Substitutions in a nanobody against a HAD family hydrolase

The target is a HAD family hydrolase from Candidatus Competibacteraceae.

Target sequence: MDLVIFDCDGVLVDSEILALRVLERELARLLPDIDAAPLLHNTAGISTADILTMVQQRTGQTLPPGAVPAIIAAIDRALDEQVEPIPGARAAIEQIPTLKAVASNSSLASVRRSVRRASLADYFGDRLFSAELVANPKPAPDLYRYAAERLGVEASRCLVIEDSVSGVRAARAAGMAVIGFTGASHTPADQPQRLRDVGAAVVLNRMDTLPAWVNGWPSAA

Starting nanobody, numbered sequentially along the chain: QVQLVESGGGLVQAGGSLRLSCTASGRTSSNLITAWFRQAPGKERDRVSAILWNGRILWYHDSVKGRFTISRDNAKNTVYLQMNSLKPEDTAVYYCAAVDVSNTDSPKVQTYWGQGTQVTVSS

Modelled complex:
Amino acid sequence: MDLVIFDCDGVLVDSEILALRVLERELARLLPDIDAAPLLHNTAGISTADILTMVQQRTGQTLPPGAVPAIIAAIDRALDEQVEPIPGARAAIEQIPTLKAVASNSSLASVRRSVRRASLADYFGDRLFSAELVANPKPAPDLYRYAAERLGVEASRCLVIEDSVSGVRAARAAGMAVIGFTGASHTPADQPQRLRDVGAAVVLNRMDTLPAWVNGWPSAA
Amino acid sequence: QVQLVESGGGLVQAGGSLRLSCTASGRTSSNLITAWFRQAPGKERDRVSAILWNGRILWYHDSVKGRFTISRDNAKNTVYLQMNSLKPEDTAVYYCAAVDVSNTDSPKVQTYWGQGTQVTVSS
Repeated sequence: MDLVIFDCDGVLVDSEILALRVLERELARLLPDIDAAPLLHNTAGISTADILTMVQQRTGQTLPPGAVPAIIAAIDRALDEQVEPIPGARAAIEQIPTLKAVASNSSLASVRRSVRRASLADYFGDRLFSAELVANPKPAPDLYRYAAERLGVEASRCLVIEDSVSGVRAARAAGMAVIGFTGASHTPADQPQRLRDVGAAVVLNRMDTLPAWVNGWPSAA
Repeated sequence: QVQLVESGGGLVQAGGSLRLSCTASGRTSSNLITAWFRQAPGKERDRVSAILWNGRILWYHDSVKGRFTISRDNAKNTVYLQMNSLKPEDTAVYYCAAVDVSNTDSPKVQTYWGQGTQVTVSS
């Protein structure tokens, strides 16, 4: 492999648990007559805006004007202050000599922040790609294609590390091999099978095993 | 352990076709990623195509895309490479390789290699 492309959320940083915690808190404050926690149970991989649309539809409640941007800002503040790296991510990345990039549905500002908080900036440099740069986010292939094109690497020489069904679908649609990762907090018990079902070649639940699979990948031998 | 045997190589004229087979024997796990590689005289080994244990295709090298097709018959523990529209530059020793993905907790990744089969494409 000539390029390894990492998803950010759920692969480099453990951001989804923190985002869900903020979202529950804000919904409890803004919609006090509704128990929103059950509605958030299976929202992995869904944008905050879409989750809030779903909550309003299912509850028949309308959020106050400006609530959606305020909740997103509260999540951003929490990520700035509290997000933790995925355990072992830096040590694993140090052992992978292949060119590396990040590709995420999150904003470019959020990706840069996460990479810095995980102490990974030296390994990625400017090779940070956000869905803001393309017409269609994951699960469309646009982001992964764009990253490979920008770095001059054929899709068939790219290996993607992903934690989500939509991300695996995007990478496979782009013609890239995928290693699934399920080591983030609150990963559903059925996630390994869900990732395999949509095209992950192998699924790993610990970062310390990743270098062996990346460096031992048939095309890298 | 796992042994891989390639077959189906030979001499063919440009524009012709060959079908290579890679048969796994020994401890025949259904959880193998299988790939074809080729090595032309004086060149480094290069990748051709790879397929998952469930029949999903991982990739083709761009130089063979549209001409070569990888497929799998799990009942026979065999992976095929159908090579059409062969060109003299396809001349190489073709190797199959397999990786067993049954134990992802291991710190080691075991790769198995066949001995190779010669493909010669004459003009």

All structures and binding effects here are computed, not measured.

1. Q: In the binder's CDR3, Asp100 only grazes the target's Trp213. What would you expect from changing aspartate 100 to threonine? A: Expect much weaker binding, with no reliable pose. So slight a contact cannot explain this, though the aspartate may help shape the loop. The starting design stays.

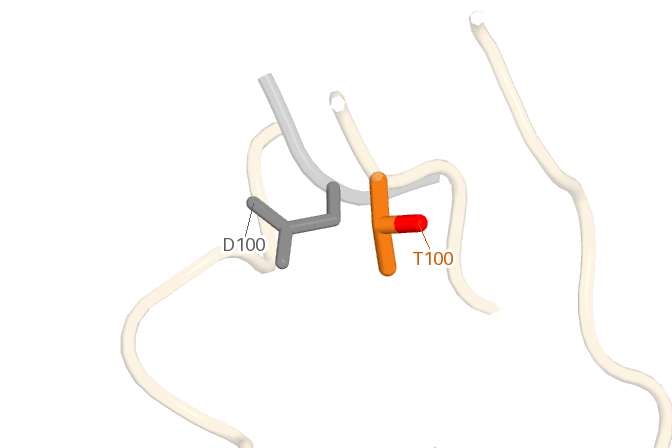
Aspartate 100 to threonine on the earlier pose, with the old side chain gray and the new orange; target residues, blue in close-ups, are too distant to appear. Only one of the repeated predictions is pictured each time, with dashes for its possible hydrogen bonds; the text counts only contacts that most of the models share.

2. Q: Also in CDR3, Thr104 rests against the target's Leu204. Is threonine 104 to proline predicted to strengthen or weaken binding? A: It is predicted to strengthen it, and is carried forward. The backbone of Pro104 hydrogen-bonds to the target's Trp213, perhaps because the ring holds the loop in a suitable shape.

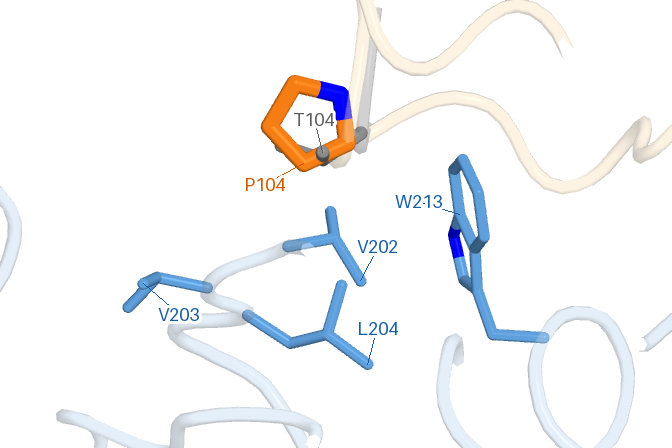
Threonine 104 to proline, beside target Val202, Val203, Leu204 and Trp213.

3. Q: In CDR2, Arg56 hydrogen-bonds to the backbone of the target's Asp197 and touches Gly199. Is arginine 56 to phenylalanine beneficial, detrimental or neutral? A: Beneficial, by prediction, and it is kept. Phe56 lies against target residues Asp197, Val198 and Gly199, suggesting that a broad ring is worth more here than the hydrogen bond.

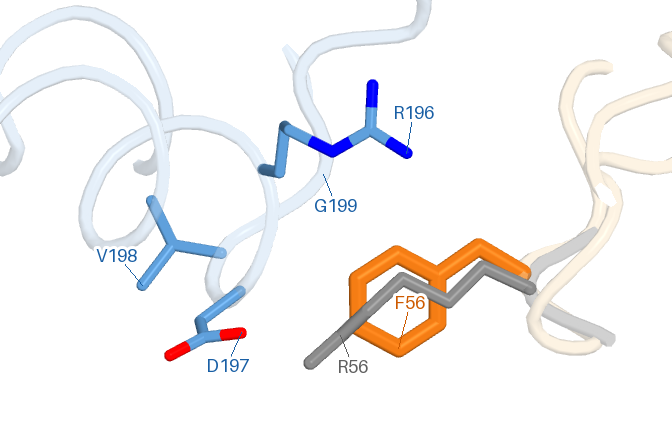
Arginine 56 to phenylalanine, beside target Arg196 through Gly199.

4. Q: Asn31 in CDR1 has no steady partner, Leu52 in CDR2 touches the target's Ala201, and Phe56 covers its Asp197 through Gly199. Is the interaction likely to be reinforced by asparagine 31 to leucine, leucine 52 to valine and phenylalanine 56 to leucine? A: No, it is likely badly undermined, and the set is dropped. No dependable pose emerges. Shrinking two packing side chains may cost contact, but no substitution is isolated.

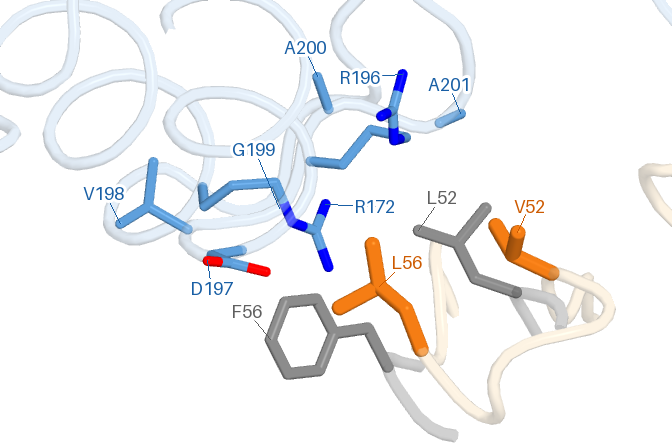
Phenylalanine 56 to leucine and leucine 52 to valine, near target Arg172 and Arg196 through Ala201.

5. Q: In CDR3, Pro104 bonds to the target's Trp213, Asp105 forms a salt bridge with its Arg206, and Thr111 brushes its Gly216. What do proline 104 to threonine, aspartate 105 to valine and threonine 111 to lysine do to affinity? A: They lower predicted affinity sharply and are discarded. Thr104 returns to Leu204, Val105 keeps only a backbone bond to Arg206, and Lys111 bonds to Gly216's backbone. Binder Asp46 also loses its salt bridge with target Arg157. Undoing the helpful proline and losing two charge pairs probably outweigh the gains.

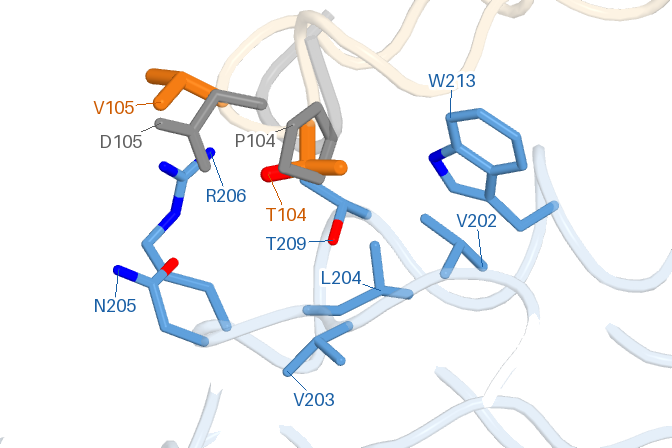
Proline 104 to threonine and aspartate 105 to valine, near target Leu204, Arg206 and Trp213.

6. Q: Asn54 in CDR2 hardly reaches the target's Arg196. What would you expect from asparagine 54 to aspartate? A: Expect weaker binding, so it is not kept. Asp54 forms a salt bridge with target Arg172, but the binder's framework loses contacts with target Ser156, Arg157 and Ala220, which may cost more.

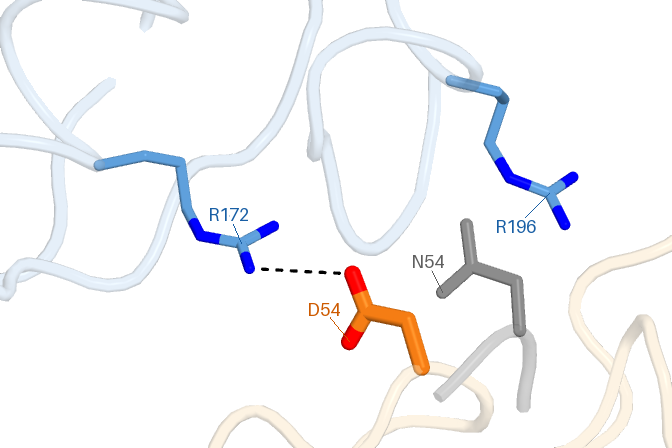
Asparagine 54 to aspartate, with target Arg172 and Arg196.

7. Q: In CDR3, Val99 touches the target's Trp213 and Pro218, and Val101 its Val202 and Trp213. Is combining asparagine 54 to aspartate with valine 99 to isoleucine and valine 101 to threonine predicted to strengthen or weaken binding? A: It is predicted to strengthen it, and all three are carried forward. The pose shifts: Asp54 pairs with Arg172, Ile99 meets Ser219, and Thr101 keeps the valine's partners. Framework Arg47 gains hydrogen bonds to the target backbone at Gly216 and Trp217. Since Asp54 alone scored worse, one or both CDR3 substitutions apparently let the binder profit from it.

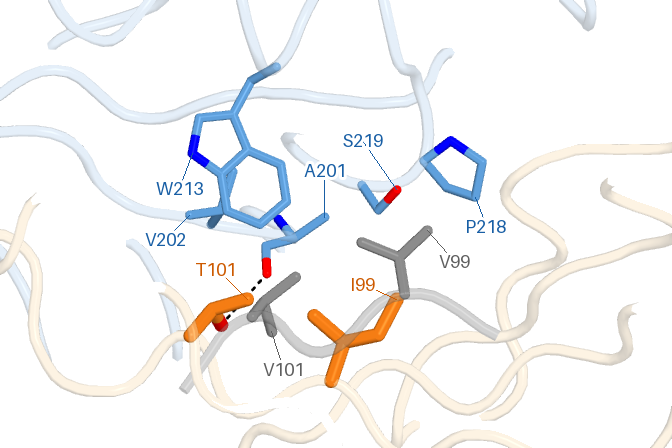
Valine 101 to threonine and valine 99 to isoleucine, near target Val202, Trp213, Pro218 and Ser219.

8. Q: Phe56 now lies on the target's Arg172, Gly175, Met176 and Ala177, and Asp105 hydrogen-bonds to its Asn205. Are phenylalanine 56 to glutamate and aspartate 105 to glutamine together beneficial, detrimental or neutral? A: Strongly detrimental in the prediction, and neither is kept. Glu56 pairs with Arg172 and Gln105 bonds to the backbone of Val203 and Asn205, but the binder moves and Arg47 loses both backbone bonds. A charge pair may be a poor trade for the ring's packing.

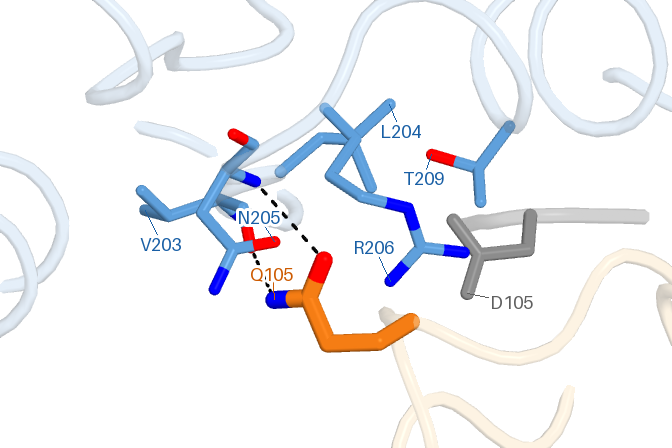
Aspartate 105 to glutamine, the old binder overlaid on the new pose, near target Val203 through Arg206.

9. Q: Phe56 covers the same patch, Trp59 in CDR2 touches the target's Met1, Trp217 and Pro218, and Val109 in CDR3 its Trp213. Is the interaction likely to be reinforced by phenylalanine 56 to tyrosine, tryptophan 59 to phenylalanine and valine 109 to methionine? A: No, it is likely greatly weakened, and the set is dropped. Tyr56 adds backbone bonds to Gly175 and Met176, and Met109 reaches Gly216. However, the smaller Phe59 gives up Met1 and Trp217, a plausible but unisolated cause.

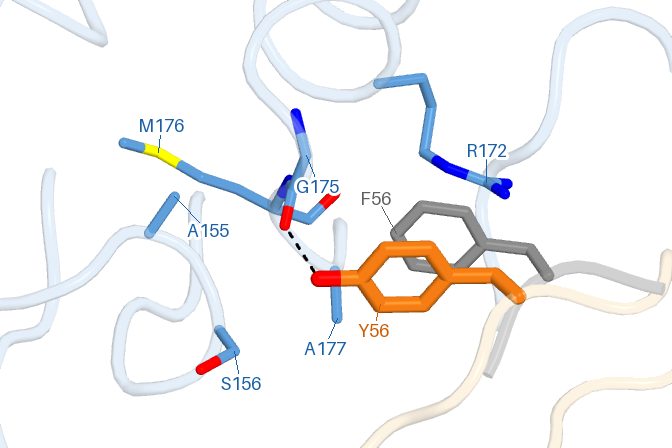
Phenylalanine 56 to tyrosine, beside target Arg172, Gly175, Met176 and Ala177.

10. Q: Asp54 pairs with the target's Arg172, while Leu58 in CDR2 sits against its Ala201 and Trp217, with a backbone bond to the latter. What do aspartate 54 to histidine and leucine 58 to arginine do to affinity? A: Predicted affinity falls steeply, and both are discarded. No trustworthy pose is found. Removing the acid and putting a charge on a nonpolar patch could each contribute.

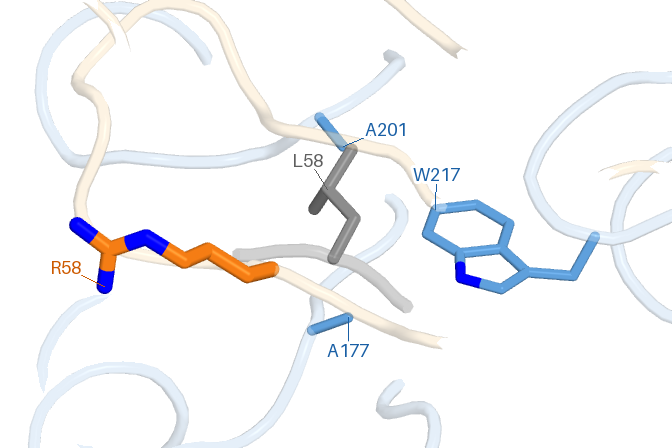
Leucine 58 to arginine on the earlier pose, near target Ala177, Ala201 and Trp217.

11. Q: Leu52 touches the target's Gly199 and Ala201, Phe56 its Arg172 patch, and Pro104 its Leu204. What would you expect from leucine 52 to isoleucine, phenylalanine 56 to leucine and proline 104 to isoleucine? A: Expect far weaker binding, so none is kept. In a shifted pose, Ile52 retains only Ala201, Leu56 reaches only Gly199, and Ile104 still meets Leu204. Shape, and not just hydrophobicity, seems to matter.

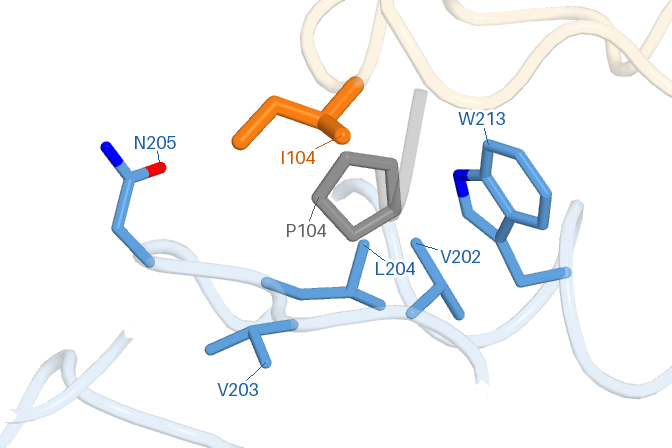
Proline 104 to isoleucine, the old binder overlaid on the new pose, near target Leu204 and Trp213.

12. Q: Asp54 is still paired with the target's Arg172. Is aspartate 54 to alanine predicted to strengthen or weaken binding? A: It is predicted to weaken it, and Asp54 stays. Ala54 has no lasting contact, the pose shifts, and Arg47 lets go of target Gly216 and Trp217. The salt bridge appears to anchor this particular pose.

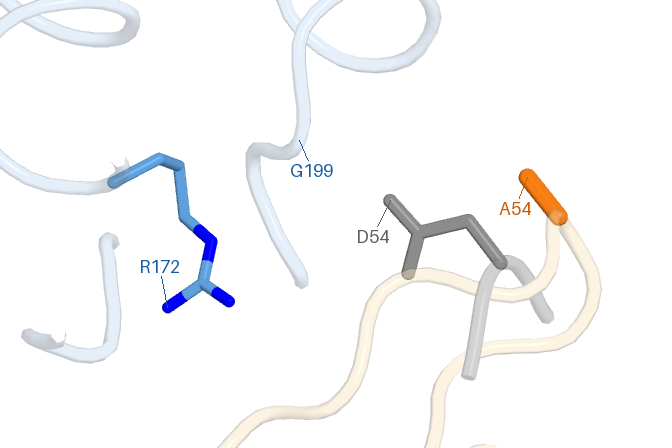
Aspartate 54 to alanine, with target Arg172 and Gly199.

13. Q: Asp54 holds the target's Arg172, and Asp105 its Asn205. Are aspartate 54 to leucine and aspartate 105 to threonine together beneficial, detrimental or neutral? A: Highly detrimental, as computed, and both are dropped. The binder shifts, Leu54 settles against Asp197, and Thr105 only skims Asn205, Arg206 and Thr209. Losing polar anchors in two loops is the likely reason.

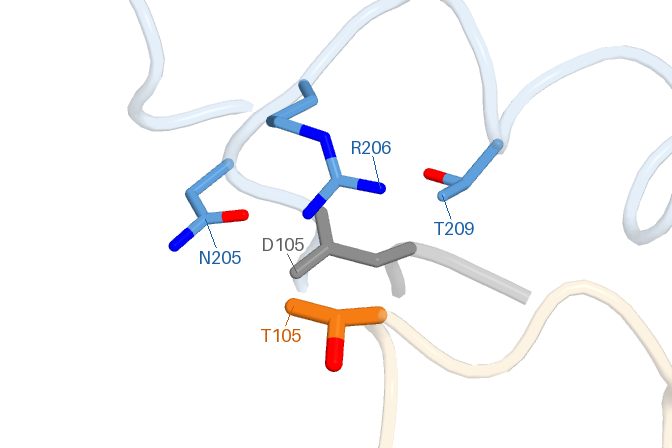
Aspartate 105 to threonine, the old binder overlaid on the new pose, near target Asn205, Arg206 and Thr209.

14. Q: Asn31 now touches the target's Arg196, Phe56 its Arg172 patch, and Ile99 its Ser219. Is the interaction likely to be reinforced by asparagine 31 to serine, phenylalanine 56 to aspartate and isoleucine 99 to methionine? A: No, it is likely undermined, and the best design so far stands. In a shifted pose Met99 reaches Trp213, Trp217 and Pro218, but Ser31 and Asp56 are left with little contact, probably being too short.

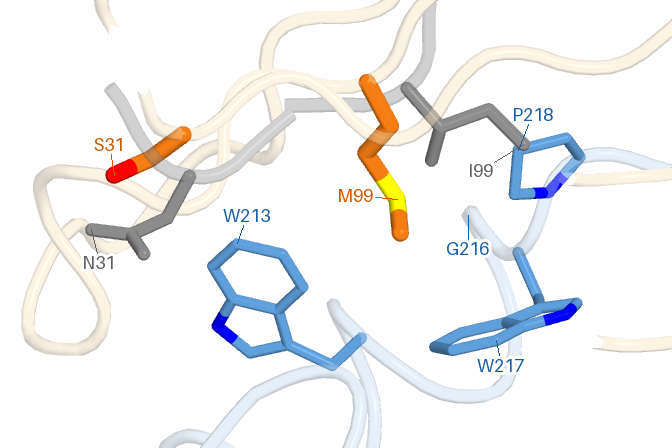
Isoleucine 99 to methionine and asparagine 31 to serine, the old binder overlaid on the new pose, with target Trp213 and Gly216 through Pro218.

15. Q: Ala50 in CDR2 touches the target's Pro218, Phe56 its Arg172 patch, and Asp105 its Asn205. What do alanine 50 to proline, phenylalanine 56 to tyrosine and aspartate 105 to glutamate do to affinity? A: They lower predicted affinity greatly and are discarded. No credible pose remains to explain why, though proline may distort the binder's strand.

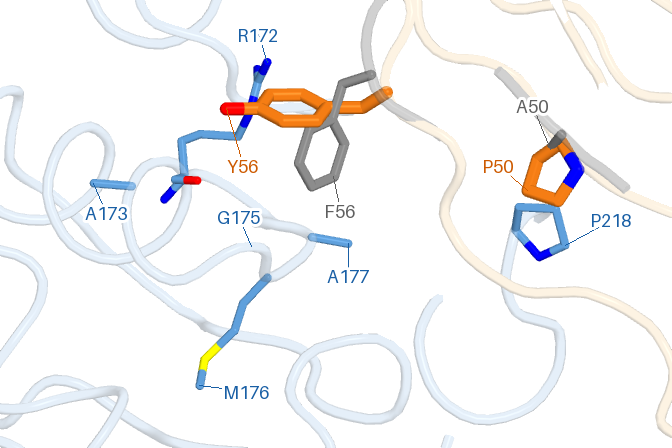
Phenylalanine 56 to tyrosine and alanine 50 to proline on the earlier pose, near target Arg172, Met176 and Pro218.

16. Q: Asn31 rests on the target's Arg196, and Asp105 bonds to its Asn205. What would you expect from asparagine 31 to histidine with aspartate 105 to asparagine? A: Expect stronger binding, and both are carried forward. His31 adds a hydrogen bond to Arg196. Asn105 bonds to Asn205 and Thr209, and through its backbone to Arg206. An amide both donates and accepts hydrogen bonds, which may suit this polar site, but either substitution could account for the gain.

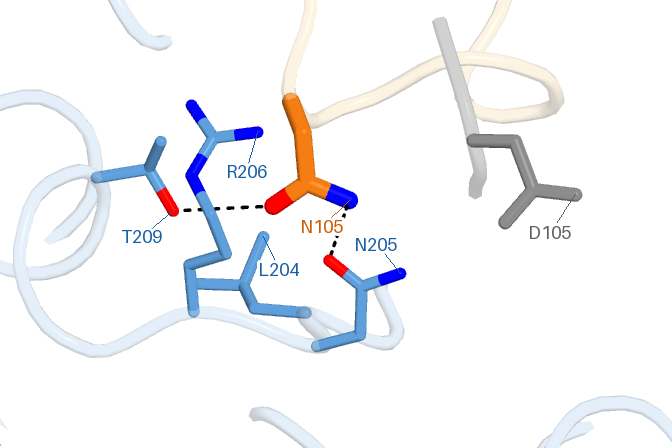
Aspartate 105 to asparagine, the old binder overlaid on the new pose, near target Asn205, Arg206 and Thr209.

17. Q: Ile33 in CDR1 lightly brushes the target's Ala201 and Pro218. Is isoleucine 33 to leucine predicted to strengthen or weaken binding? A: It is predicted to weaken it greatly, and Ile33 stays. Leu33 presses against Trp217 and Pro218, the pose shifts, and Arg47 loses its bonds to Gly216 and Trp217. The differently branched side chain may nudge the binder off its seat.

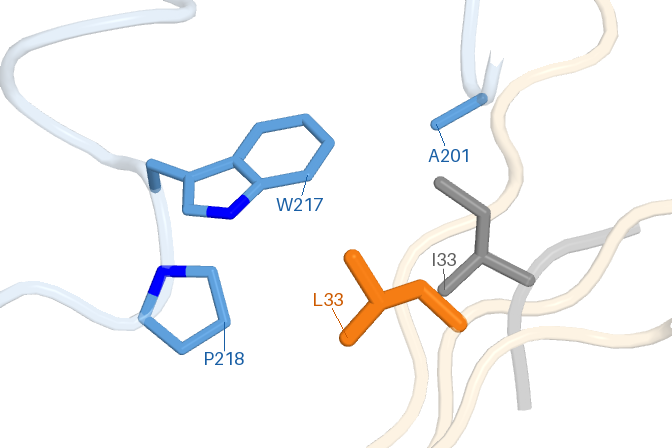
Isoleucine 33 to leucine, near target Ala201, Trp217 and Pro218.

The best design overall comes from trial 16, with a confidently modelled interface and far better predicted binding than the start.

Final sequence: QVQLVESGGGLVQAGGSLRLSCTASGRTSSHLITAWFRQAPGKERDRVSAILWDGFILWYHDSVKGRFTISRDNAKNTVYLQMNSLKPEDTAVYYCAAIDTSNPNSPKVQTYWGQGTQVTVSS

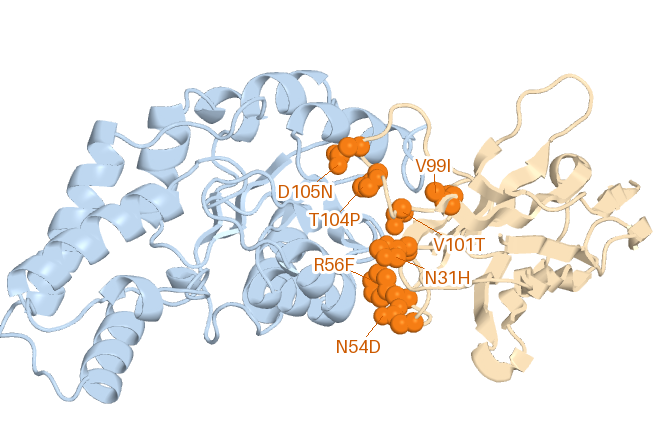
The final complex, target pale blue and binder pale orange, with side chains that differ from the start as orange spheres.

The predictions favor a binder that covers the target's nonpolar surface at Ala201, Val202, Leu204, Trp213, Trp217 and Pro218. Binder Leu52, Leu58, Trp59, Thr101, Val109 and a rigid Pro104 supply that packing, while the aromatic Phe56 covers target Arg172 and Gly175 through Ala177.

Around this core, they favor matched polar groups: an acid at binder position 54 for target Arg172 (alongside Ile99 and Thr101), histidine at 31 for Arg196, and an amide at 105 for Asn205 and Thr209. In the framework, Arg47 holds the target backbone at Gly216 and Trp217, and Asp62 and Lys65 pair with target Arg157 and Glu154.

They disfavor threonine at binder position 100, leucine at 33, and losing Asp54 from this pose. Variants replacing Phe56 or Pro104 also fared worse, though always with other substitutions present. A new contact is a poor bargain if it moves the binder and breaks existing ones.